A minibinder for a DUF2441 domain-containing protein

A tyrosine set between two phenylalanines is the most distinctive residue of this site, which lies on a DUF2441 domain-containing protein from Alphaproteobacteria. All structures here are computed, so every effect on binding is a prediction rather than a measurement.

Target sequence, possibly one domain of the protein: MSIYYHCAPIPLAPGSVICPGNFGRVIRQYEPNFGNYPMAFRERVLEDVRAAEFPEKPSRLAAIFLLPSYPVAEKYLEAPERRSLIMYEVETIQEPKLLHVGDWLMALPEDDQAYFDGMSEFARQYWQGQSLDVYHQEILVDVPVRVLRARTANASRLPGMSL

Starting binder: MSEEEREKKRENAALLLHYGSLIFREWSEEGLLSPEDKEKMEKTLARIREFASQFLSPEEIEEIANR

Predicted complex (target, then binder):
């Protein structure tokens, strides 16, 4: 069993179990509009490349997304849209059959030209586990995790304390 | 462009064409796209087809777009 971090929007007591697949449900429910079109593309290409070339890796549509360390989780929470999330220290309930460590921001494009020039190659780099920055790493596992405790991300959750 | 680079771009064009066309059909059939969003997606698909034409035959493009 290994110790990881998971950020979630709801209170979870110690001993709570988080099951795989929550992220996949959100991806499959993207609201149809032009703003979500690139995200739907990216996830379809990532899964297509995984299925064809890296079948031993867990699917992003079926896994739990974890963070490898407290500093990485702390950095993840710096984004304004994630400041309200609660950081949990978690452990895998059993040894994962499928595990991946990836840096999906390292090589993934943010604009149309990057999509046209190499989205499939960026997907391969993700599944190969290439990383330019440990603070962008995520861990995919195919097993449930148990909440050990809530951790406070410094003062970022308290109004007026983030300064 | 190297032959390896050309093959990678051909593969990327095929993936963009396939999933771009598929997502557009699915979302159009749902009936939730505004006329503005539909027009933007059609322009994106036209750019994808133009890019794909550099690497794929017209027959390949139509087969992939209709998968």
């Amino acid at each position: 069993m290994s110790i990881y971090y998971h950020c979630a929007p709801i209170p979870l007591a110690p001993g709570s179990v988080i099951c795989p697949g929550n992220f996949g449900r959100v991806i499959r429910q993207y609201e149809p509009n032009f703003g979500n079109y690139p995200m739907a593309f990216r996830e379809r290409v990532l899964e297509d490349v995984r299925a064809a070339e890296f079948p031993e890796k867990p699917s992003r549509l079926a896994a739990i997304f974890l963070l490898p360390s407290y500093p990485v989780a702390e950095k993840y929470l710096e984004a304004p849209e994630r400041r309200s999330l609660i950081m949990y220290e978690v452990e895998t309930i059993q040894e994962p059959k499928l595990l991946h460590v990836g840096d999906w921001l390292m090589a993934l494009p943010e604009d149309d030209q990057a999509y046209f020039d190499g989205m499939s190659e960026f997907a391969r780099q993700y599944w190969q586990g290439q990383s330019l920055d440990v603070y962008h790493q995520e861990i995919l596992v195919d097993v449930p995790v148990r909440v050990l405790r809530a951790r406070t991300a410094n003062a970022s959750r308290l109004p007026g304390m983030s300064l | 462009m190297s032959e390896e680079e050309r093959e990678k771009k051909r593969e990327n064009a095929a993936l963009l064409l396939h999933y771009g066309s598929l997502i557009f059909r699915e979302w159009s059939e749902e009936g939730l796209l505004s006329p503005e969003d539909k027009e933007k997606m059609e322009k994106t698909l036209a750019r994808i087809r133009e890019f794909a034409s550099q690497f794929l035959s017209p027959e390949e493009i139509e087969e992939i777009a209709n998968r």

The 67-residue binder meets the target with two helices and the loop between them. It covers that tyrosine, target Tyr37, and its neighbours Phe34 and Phe41, and extends to target Arg44, Asp48 and Phe116. Each mutant is made from the best binder so far, called the current lead, which at first is the starting design.

1. Against the current lead, phenylalanine in place of Asn12 is predicted to leave a far poorer binder. In the first helix, Asn12 hydrogen-bonds to the backbone of target Phe116, Met119 and Ser120. A phenyl ring is bulkier and cannot make such bonds, which may be why the mutant cannot be placed reliably on the target.

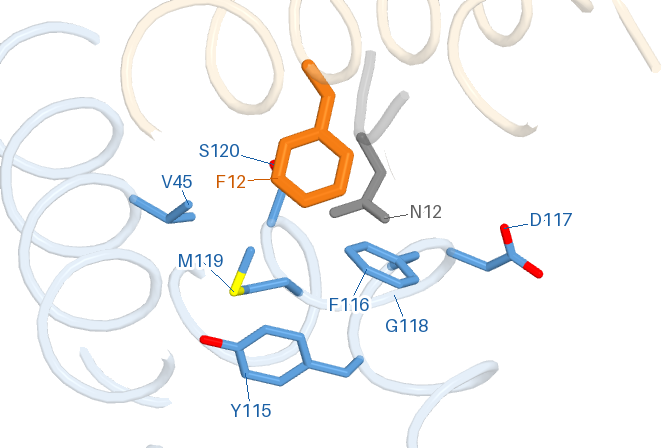
Phenylalanine (orange) in place of binder Asn12 (gray), with target residues including Phe116, Met119 and Ser120 in blue. These views use one predicted model apiece and draw its polar contacts as dashes; the text follows the consensus of the predictions, so the two can differ.

2. Next to the current lead, the mutant with arginine in place of Trp27 and tyrosine in place of Lys40 is predicted to bind far worse. Trp27, in the first helix, spreads across target Pro32, Asn36, Tyr37 and Ala40, while Lys40, in the second, rests on target Phe34. No dependable complex emerges. Losing the broad indole ring is a plausible cause, but the swaps cannot be judged separately.

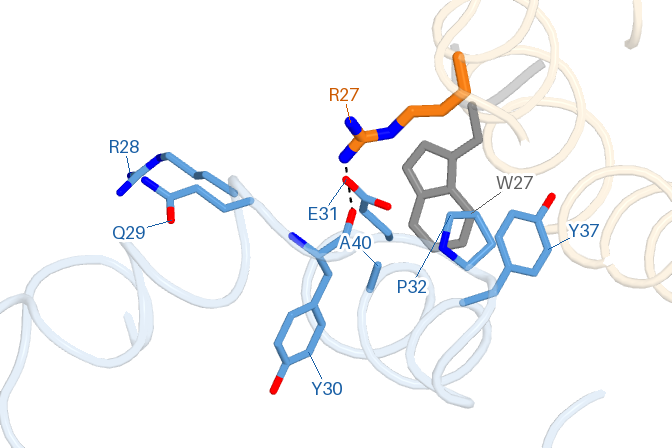
Arginine in place of binder Trp27, with target Pro32, Tyr37 and Ala40.

3. If the binder takes on tryptophan in place of Met41, its engagement with the target is expected to be severely impaired. From the second helix, flexible Met41 fits against target Phe34 and Tyr37. The mutant has no convincing bound arrangement, suggesting that a large, rigid side chain crowds these rings.

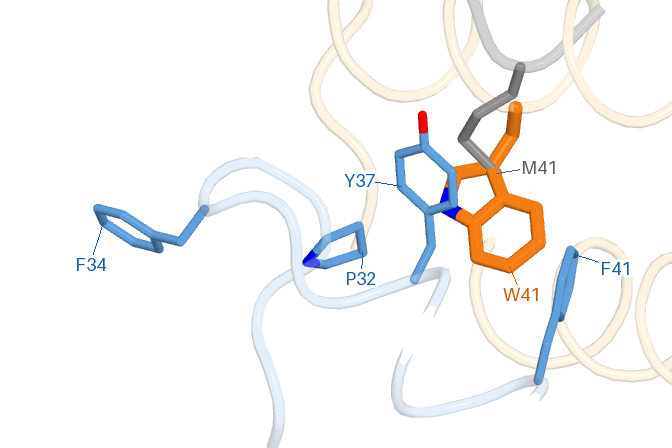
Tryptophan in place of binder Met41, with target Phe34, Tyr37 and Phe41.

4. Lysine in place of Leu32 is predicted to make a better binder than the current lead. The loop leucine lies against target Pro32, which lysine only grazes. Binder Asn12 also loses its packing against target Met119, and binder Phe51 leaves target Phe116. Lysine may suit a partly exposed edge, but the contacts do not explain the gain. The swap is carried forward.

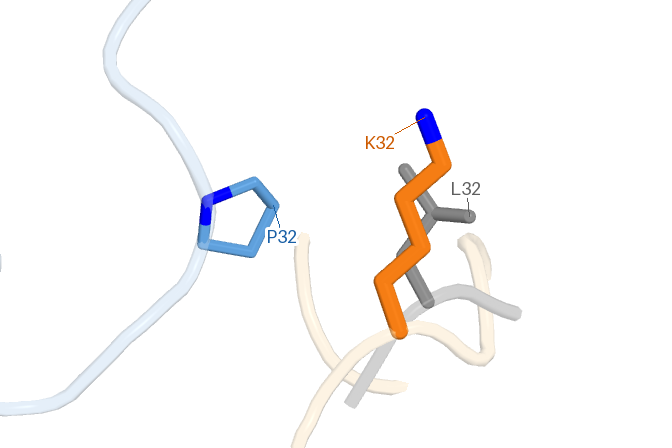
Lysine in place of binder Leu32, with target Pro32.

5. Next to the current lead, the mutant with alanine in place of Leu16 is computed to bind better. This first-helix position keeps its contact with target Phe41 and trades target Phe116 for Tyr115. Binder Thr44 and Ile48 also reach that tyrosine, and binder Phe51 regains target Phe116. A smaller side chain may let the target's rings settle against both helices. Ala16 joins Lys32 in the current lead.

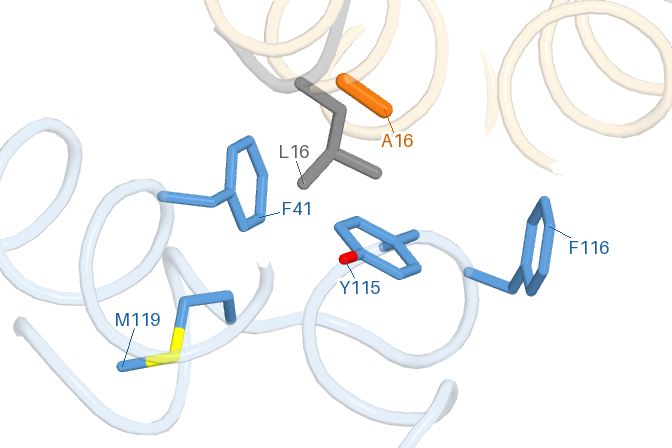
Alanine in place of binder Leu16, with target Phe41, Tyr115 and Phe116.

6. With histidine in place of Gly20, engagement is expected to be greatly impaired. The backbone hydrogen bond from this first-helix position to target Tyr37 survives, and the new ring meets target Tyr37 and Phe41. However, binder Ala16, Thr44 and Ile48 all lose target Tyr115. The added bulk probably disturbs a close fit that glycine allows.

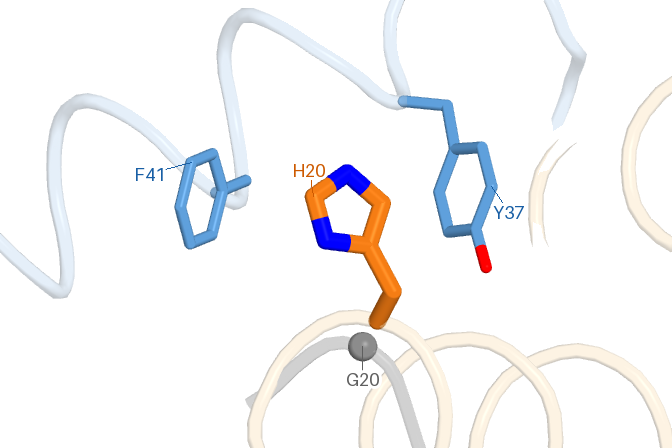
Histidine in place of binder Gly20, with target Tyr37 and Phe41.

7. Against the current lead, glutamate in place of Ile48 is predicted to leave a much poorer binder. Ile48, in the second helix, nestles against target Tyr115 and Phe116. Glutamate instead hydrogen-bonds to target Tyr37, which loses its bond to binder Gly20 and its contact with binder Thr44. Burying a charge among aromatic rings likely costs more than the new bond repays.

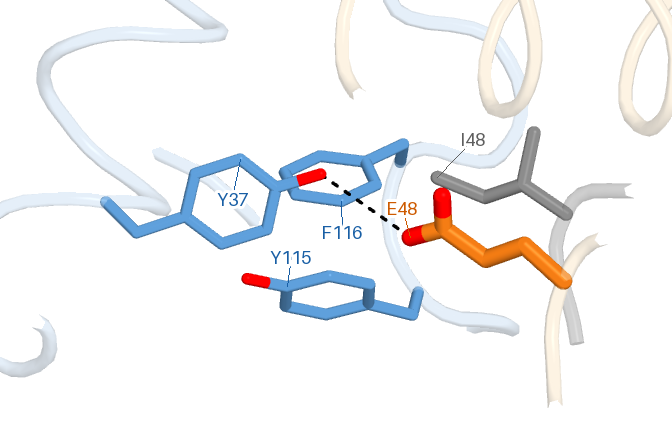
Glutamate in place of binder Ile48, with target Tyr37, Tyr115 and Phe116.

8. The mutant with isoleucine in place of Leu15 and histidine in place of Tyr19 is predicted to bind better than the current lead. Both sit in the first helix. Leu15 only skims the surface, whereas Ile15 rests on target Val45 and Ser120. His19 retains the tyrosine's contacts, including the hydrogen bond to target Asp48, and adds target Val45. Elsewhere, binder Asn12 gains a hydrogen bond to target Arg124, while binder Arg47 loses its salt bridge to target Asp112. Closer packing around the valine may explain the gain, though neither swap can be credited alone. Both are carried forward.

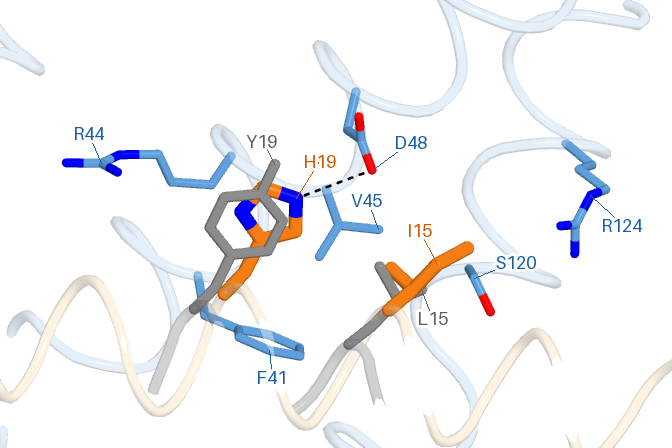
Isoleucine and histidine in place of binder Leu15 and Tyr19, with target Val45, Asp48 and Ser120.

9. If the binder takes on leucine in place of Met41, its engagement is expected to be roughly preserved. Leucine touches target Phe34 and Tyr37 as methionine does, although binder His19 loses target Phe41 and binder Asp37 loses its hydrogen bond to target Phe34. A medium-sized hydrophobic side chain seems sufficient here. The current lead keeps methionine.

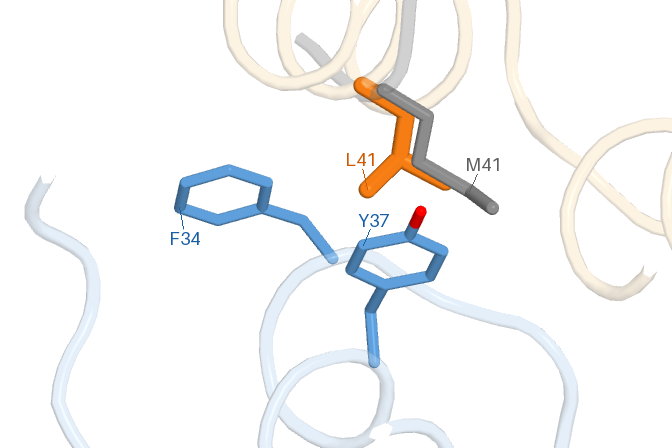
Leucine in place of binder Met41, with target Phe34 and Tyr37.

10. Phenylalanine in place of Ile23 is predicted to give a far poorer binder than the current lead. Ile23 projects from the first helix among target Tyr37, Ala40, Phe41 and Arg44. The mutant yields no trustworthy complex, probably because this hollow is too tight for a phenyl ring.

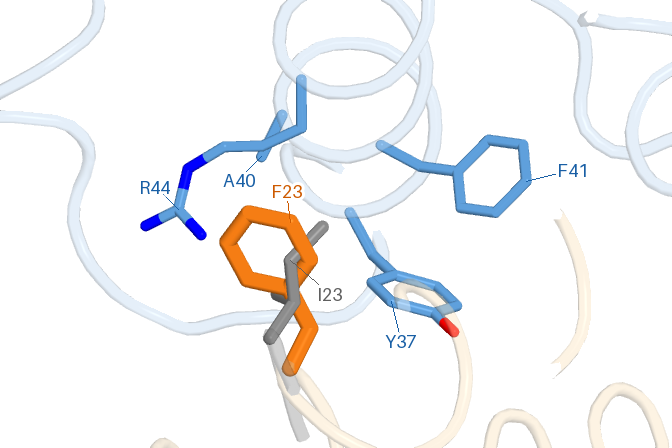
Phenylalanine in place of binder Ile23, with target Tyr37, Ala40, Phe41 and Arg44.

11. Next to the current lead, the mutant with leucine in place of Glu30 is computed to bind worse. At the end of the first helix, either side chain merely brushes target Pro32, so local contacts do not explain the decline. Farther off, contacts with target Tyr115 and Asp112 return, but binder Asn12, Ile15 and His19 lose target Arg124, Ser120 and Val45, respectively.

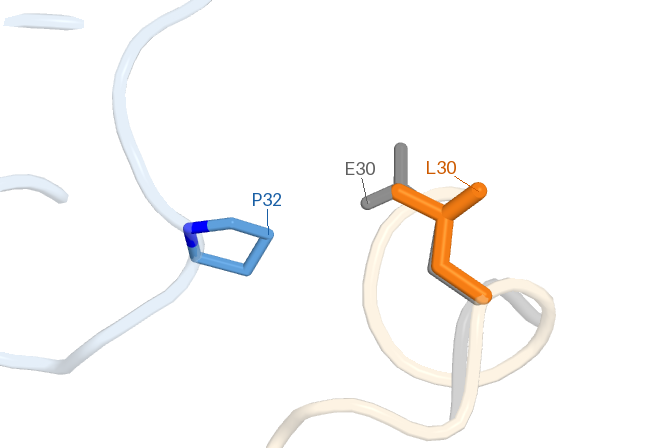
Leucine in place of binder Glu30, with target Pro32.

12. With histidine in place of Phe51, engagement is expected to stay about the same. Either ring leans from the second helix onto target Asp117, and binder Asn12 gains some packing against target Ser120. The position appears to tolerate a more polar ring, but the swap is not kept.

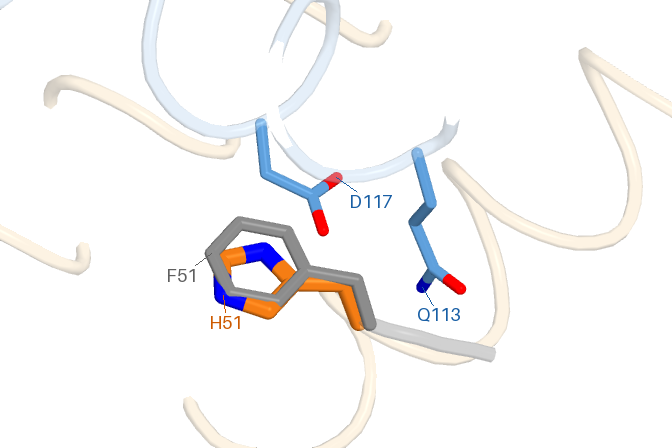
Histidine in place of binder Phe51, with target Gln113 and Asp117.

13. Against the current lead, tryptophan in place of Glu26 is predicted to leave a much poorer binder. Glu26, in the first helix, forms a salt bridge with target Arg44. Tryptophan removes the charge and adds bulk, and either change could explain why the mutant's placement becomes uncertain.

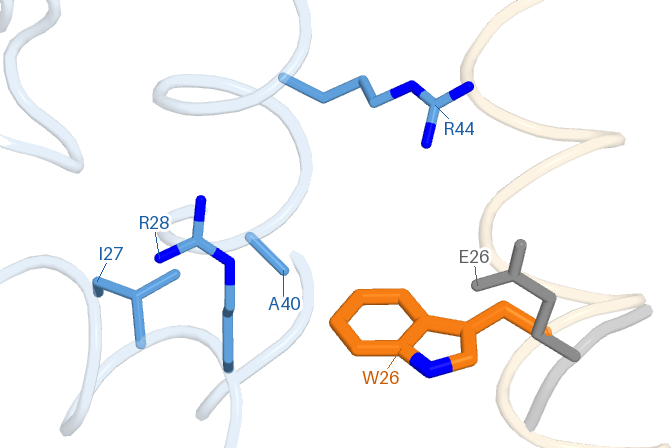
Tryptophan in place of binder Glu26, with target Arg28, Ala40 and Arg44.

14. The mutant with arginine in place of His19 and glutamine in place of Met41 is predicted to bind far worse than the current lead. His19 bonds to target Asp48 beside target Arg44, and Met41 covers target Phe34 and Tyr37. No reliable complex shows what replaces these contacts. Repulsion between arginines, a polar amide against aromatic rings, or both could be responsible.

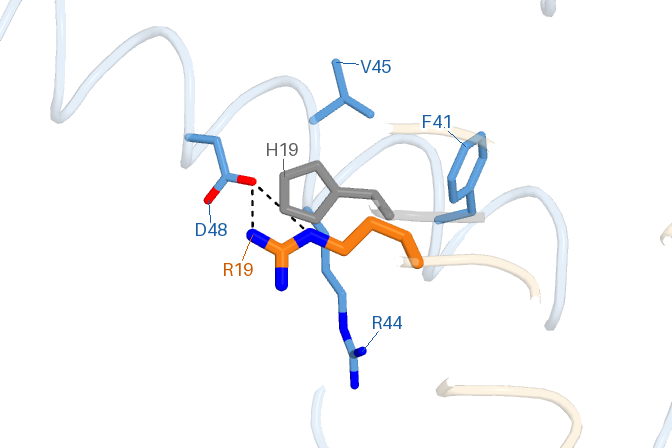
Arginine in place of binder His19, with target Phe41, Arg44, Val45 and Asp48.

15. If the binder takes on tyrosine in place of Phe51, its engagement is expected to be essentially preserved. The ring still lies against target Asp117, and its hydroxyl finds no new partner. As with histidine, the added polarity seems to matter little. Phe51 stays.

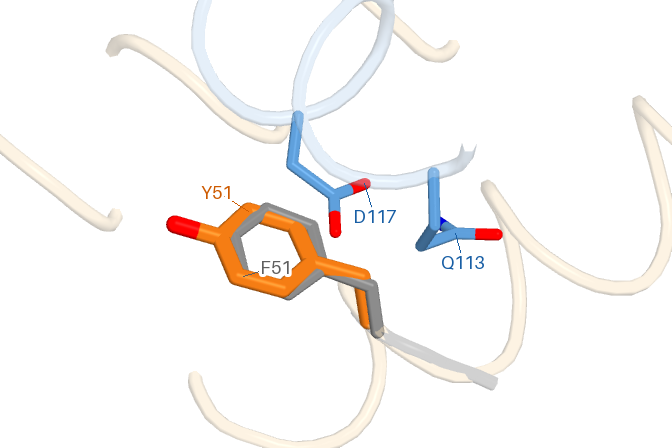
Tyrosine in place of binder Phe51, with target Gln113 and Asp117.

16. Proline in place of Gly20, together with glutamine in place of Phe51, is predicted to make a poorer binder than the current lead. Pro20 touches target Tyr37 and Phe41 but gives up the backbone hydrogen bond to that tyrosine. Gln51 leaves target Asp117 to hydrogen-bond with target Gln113 and touch Phe116. Proline may also strain the helix, although the paired swaps leave the cause open.

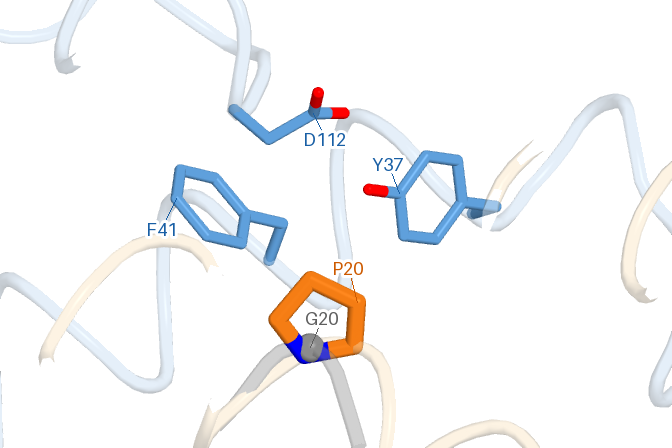
Proline in place of binder Gly20, with target Tyr37, Phe41 and Asp112.

17. Next to the current lead, the mutant with aspartate in place of Glu11 is computed to bind about equally well. Glu11, in the first helix, hardly reaches target Arg124. Aspartate forms a salt bridge with it but also sits near the negative charge of target Glu53, so attraction and repulsion may cancel. Glu11 is retained.

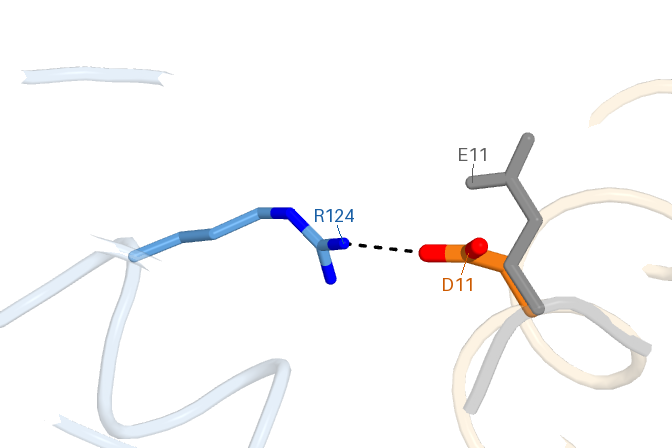
Aspartate in place of binder Glu11, with target Arg124.

18. With phenylalanine in place of Ile15 and tyrosine in place of Asp37, engagement is expected to be severely impaired. Ile15 fits against target Val45 and Ser120, while Asp37, in the second helix, touches target Asn33 and hydrogen-bonds to the backbone of target Phe34. The mutant finds no well-defined position, and either new ring could be too large for its place.

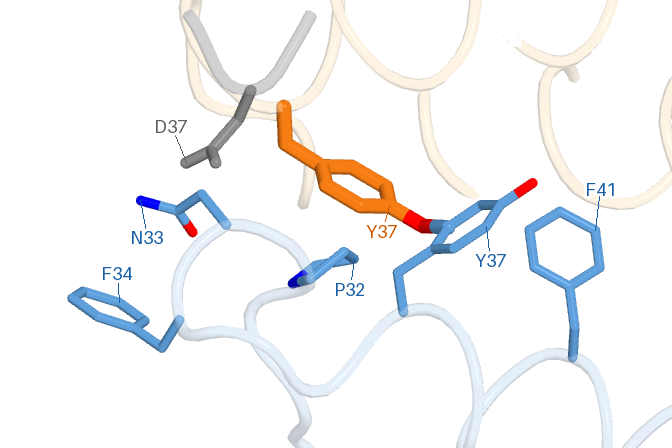
Tyrosine in place of binder Asp37, with target Asn33, Phe34 and Tyr37.

The best design overall is mutant 8, which carries Ile15, Ala16, His19 and Lys32. It is predicted to bind far better than the starting design, and its interface is modelled with confidence.

Final binder: MSEEEREKKRENAAIALHHGSLIFREWSEEGKLSPEDKEKMEKTLARIREFASQFLSPEEIEEIANR

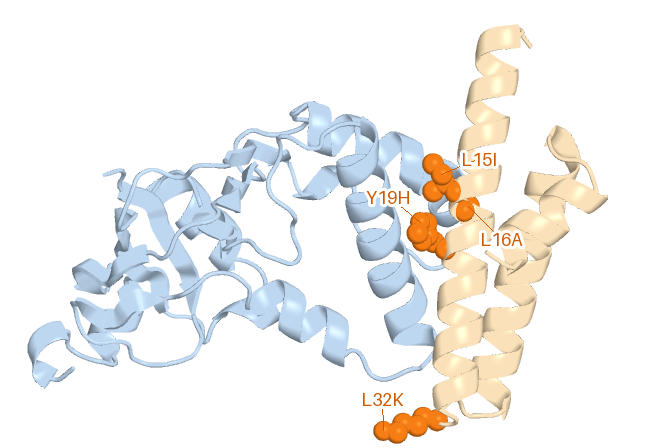
The final complex, with the target pale blue, the binder pale orange and the side chains that differ from the start as orange spheres.

The predictions favor a closely fitted, mostly nonpolar surface over target Phe34, Tyr37, Phe41 and Phe116. On the binder, this means small residues at 16 and 20, isoleucine at 23 and 48, and methionine or leucine at 41, with Trp27 extending the cover to target Pro32. Ile15 and His19 are favored as a pair around target Val45. Polar contacts border this surface: binder Asn12 bonds to target Ser120, Glu121 and Arg124, binder His19 to target Asp48, binder Glu26 to target Arg44, and binder Asp37 to the backbone of target Phe34.

At the binder's margins, the predictions prefer lysine to leucine at 32 and glutamate to leucine at 30, and accept either acidic residue at 11 and any of the rings tried at 51. They disfavor aromatic bulk at 12, 20, 23, 26 and 41, and a negative charge at 48. Although the site is rich in aromatic rings, modelled binding appears to depend more on giving them room than on meeting them with larger rings.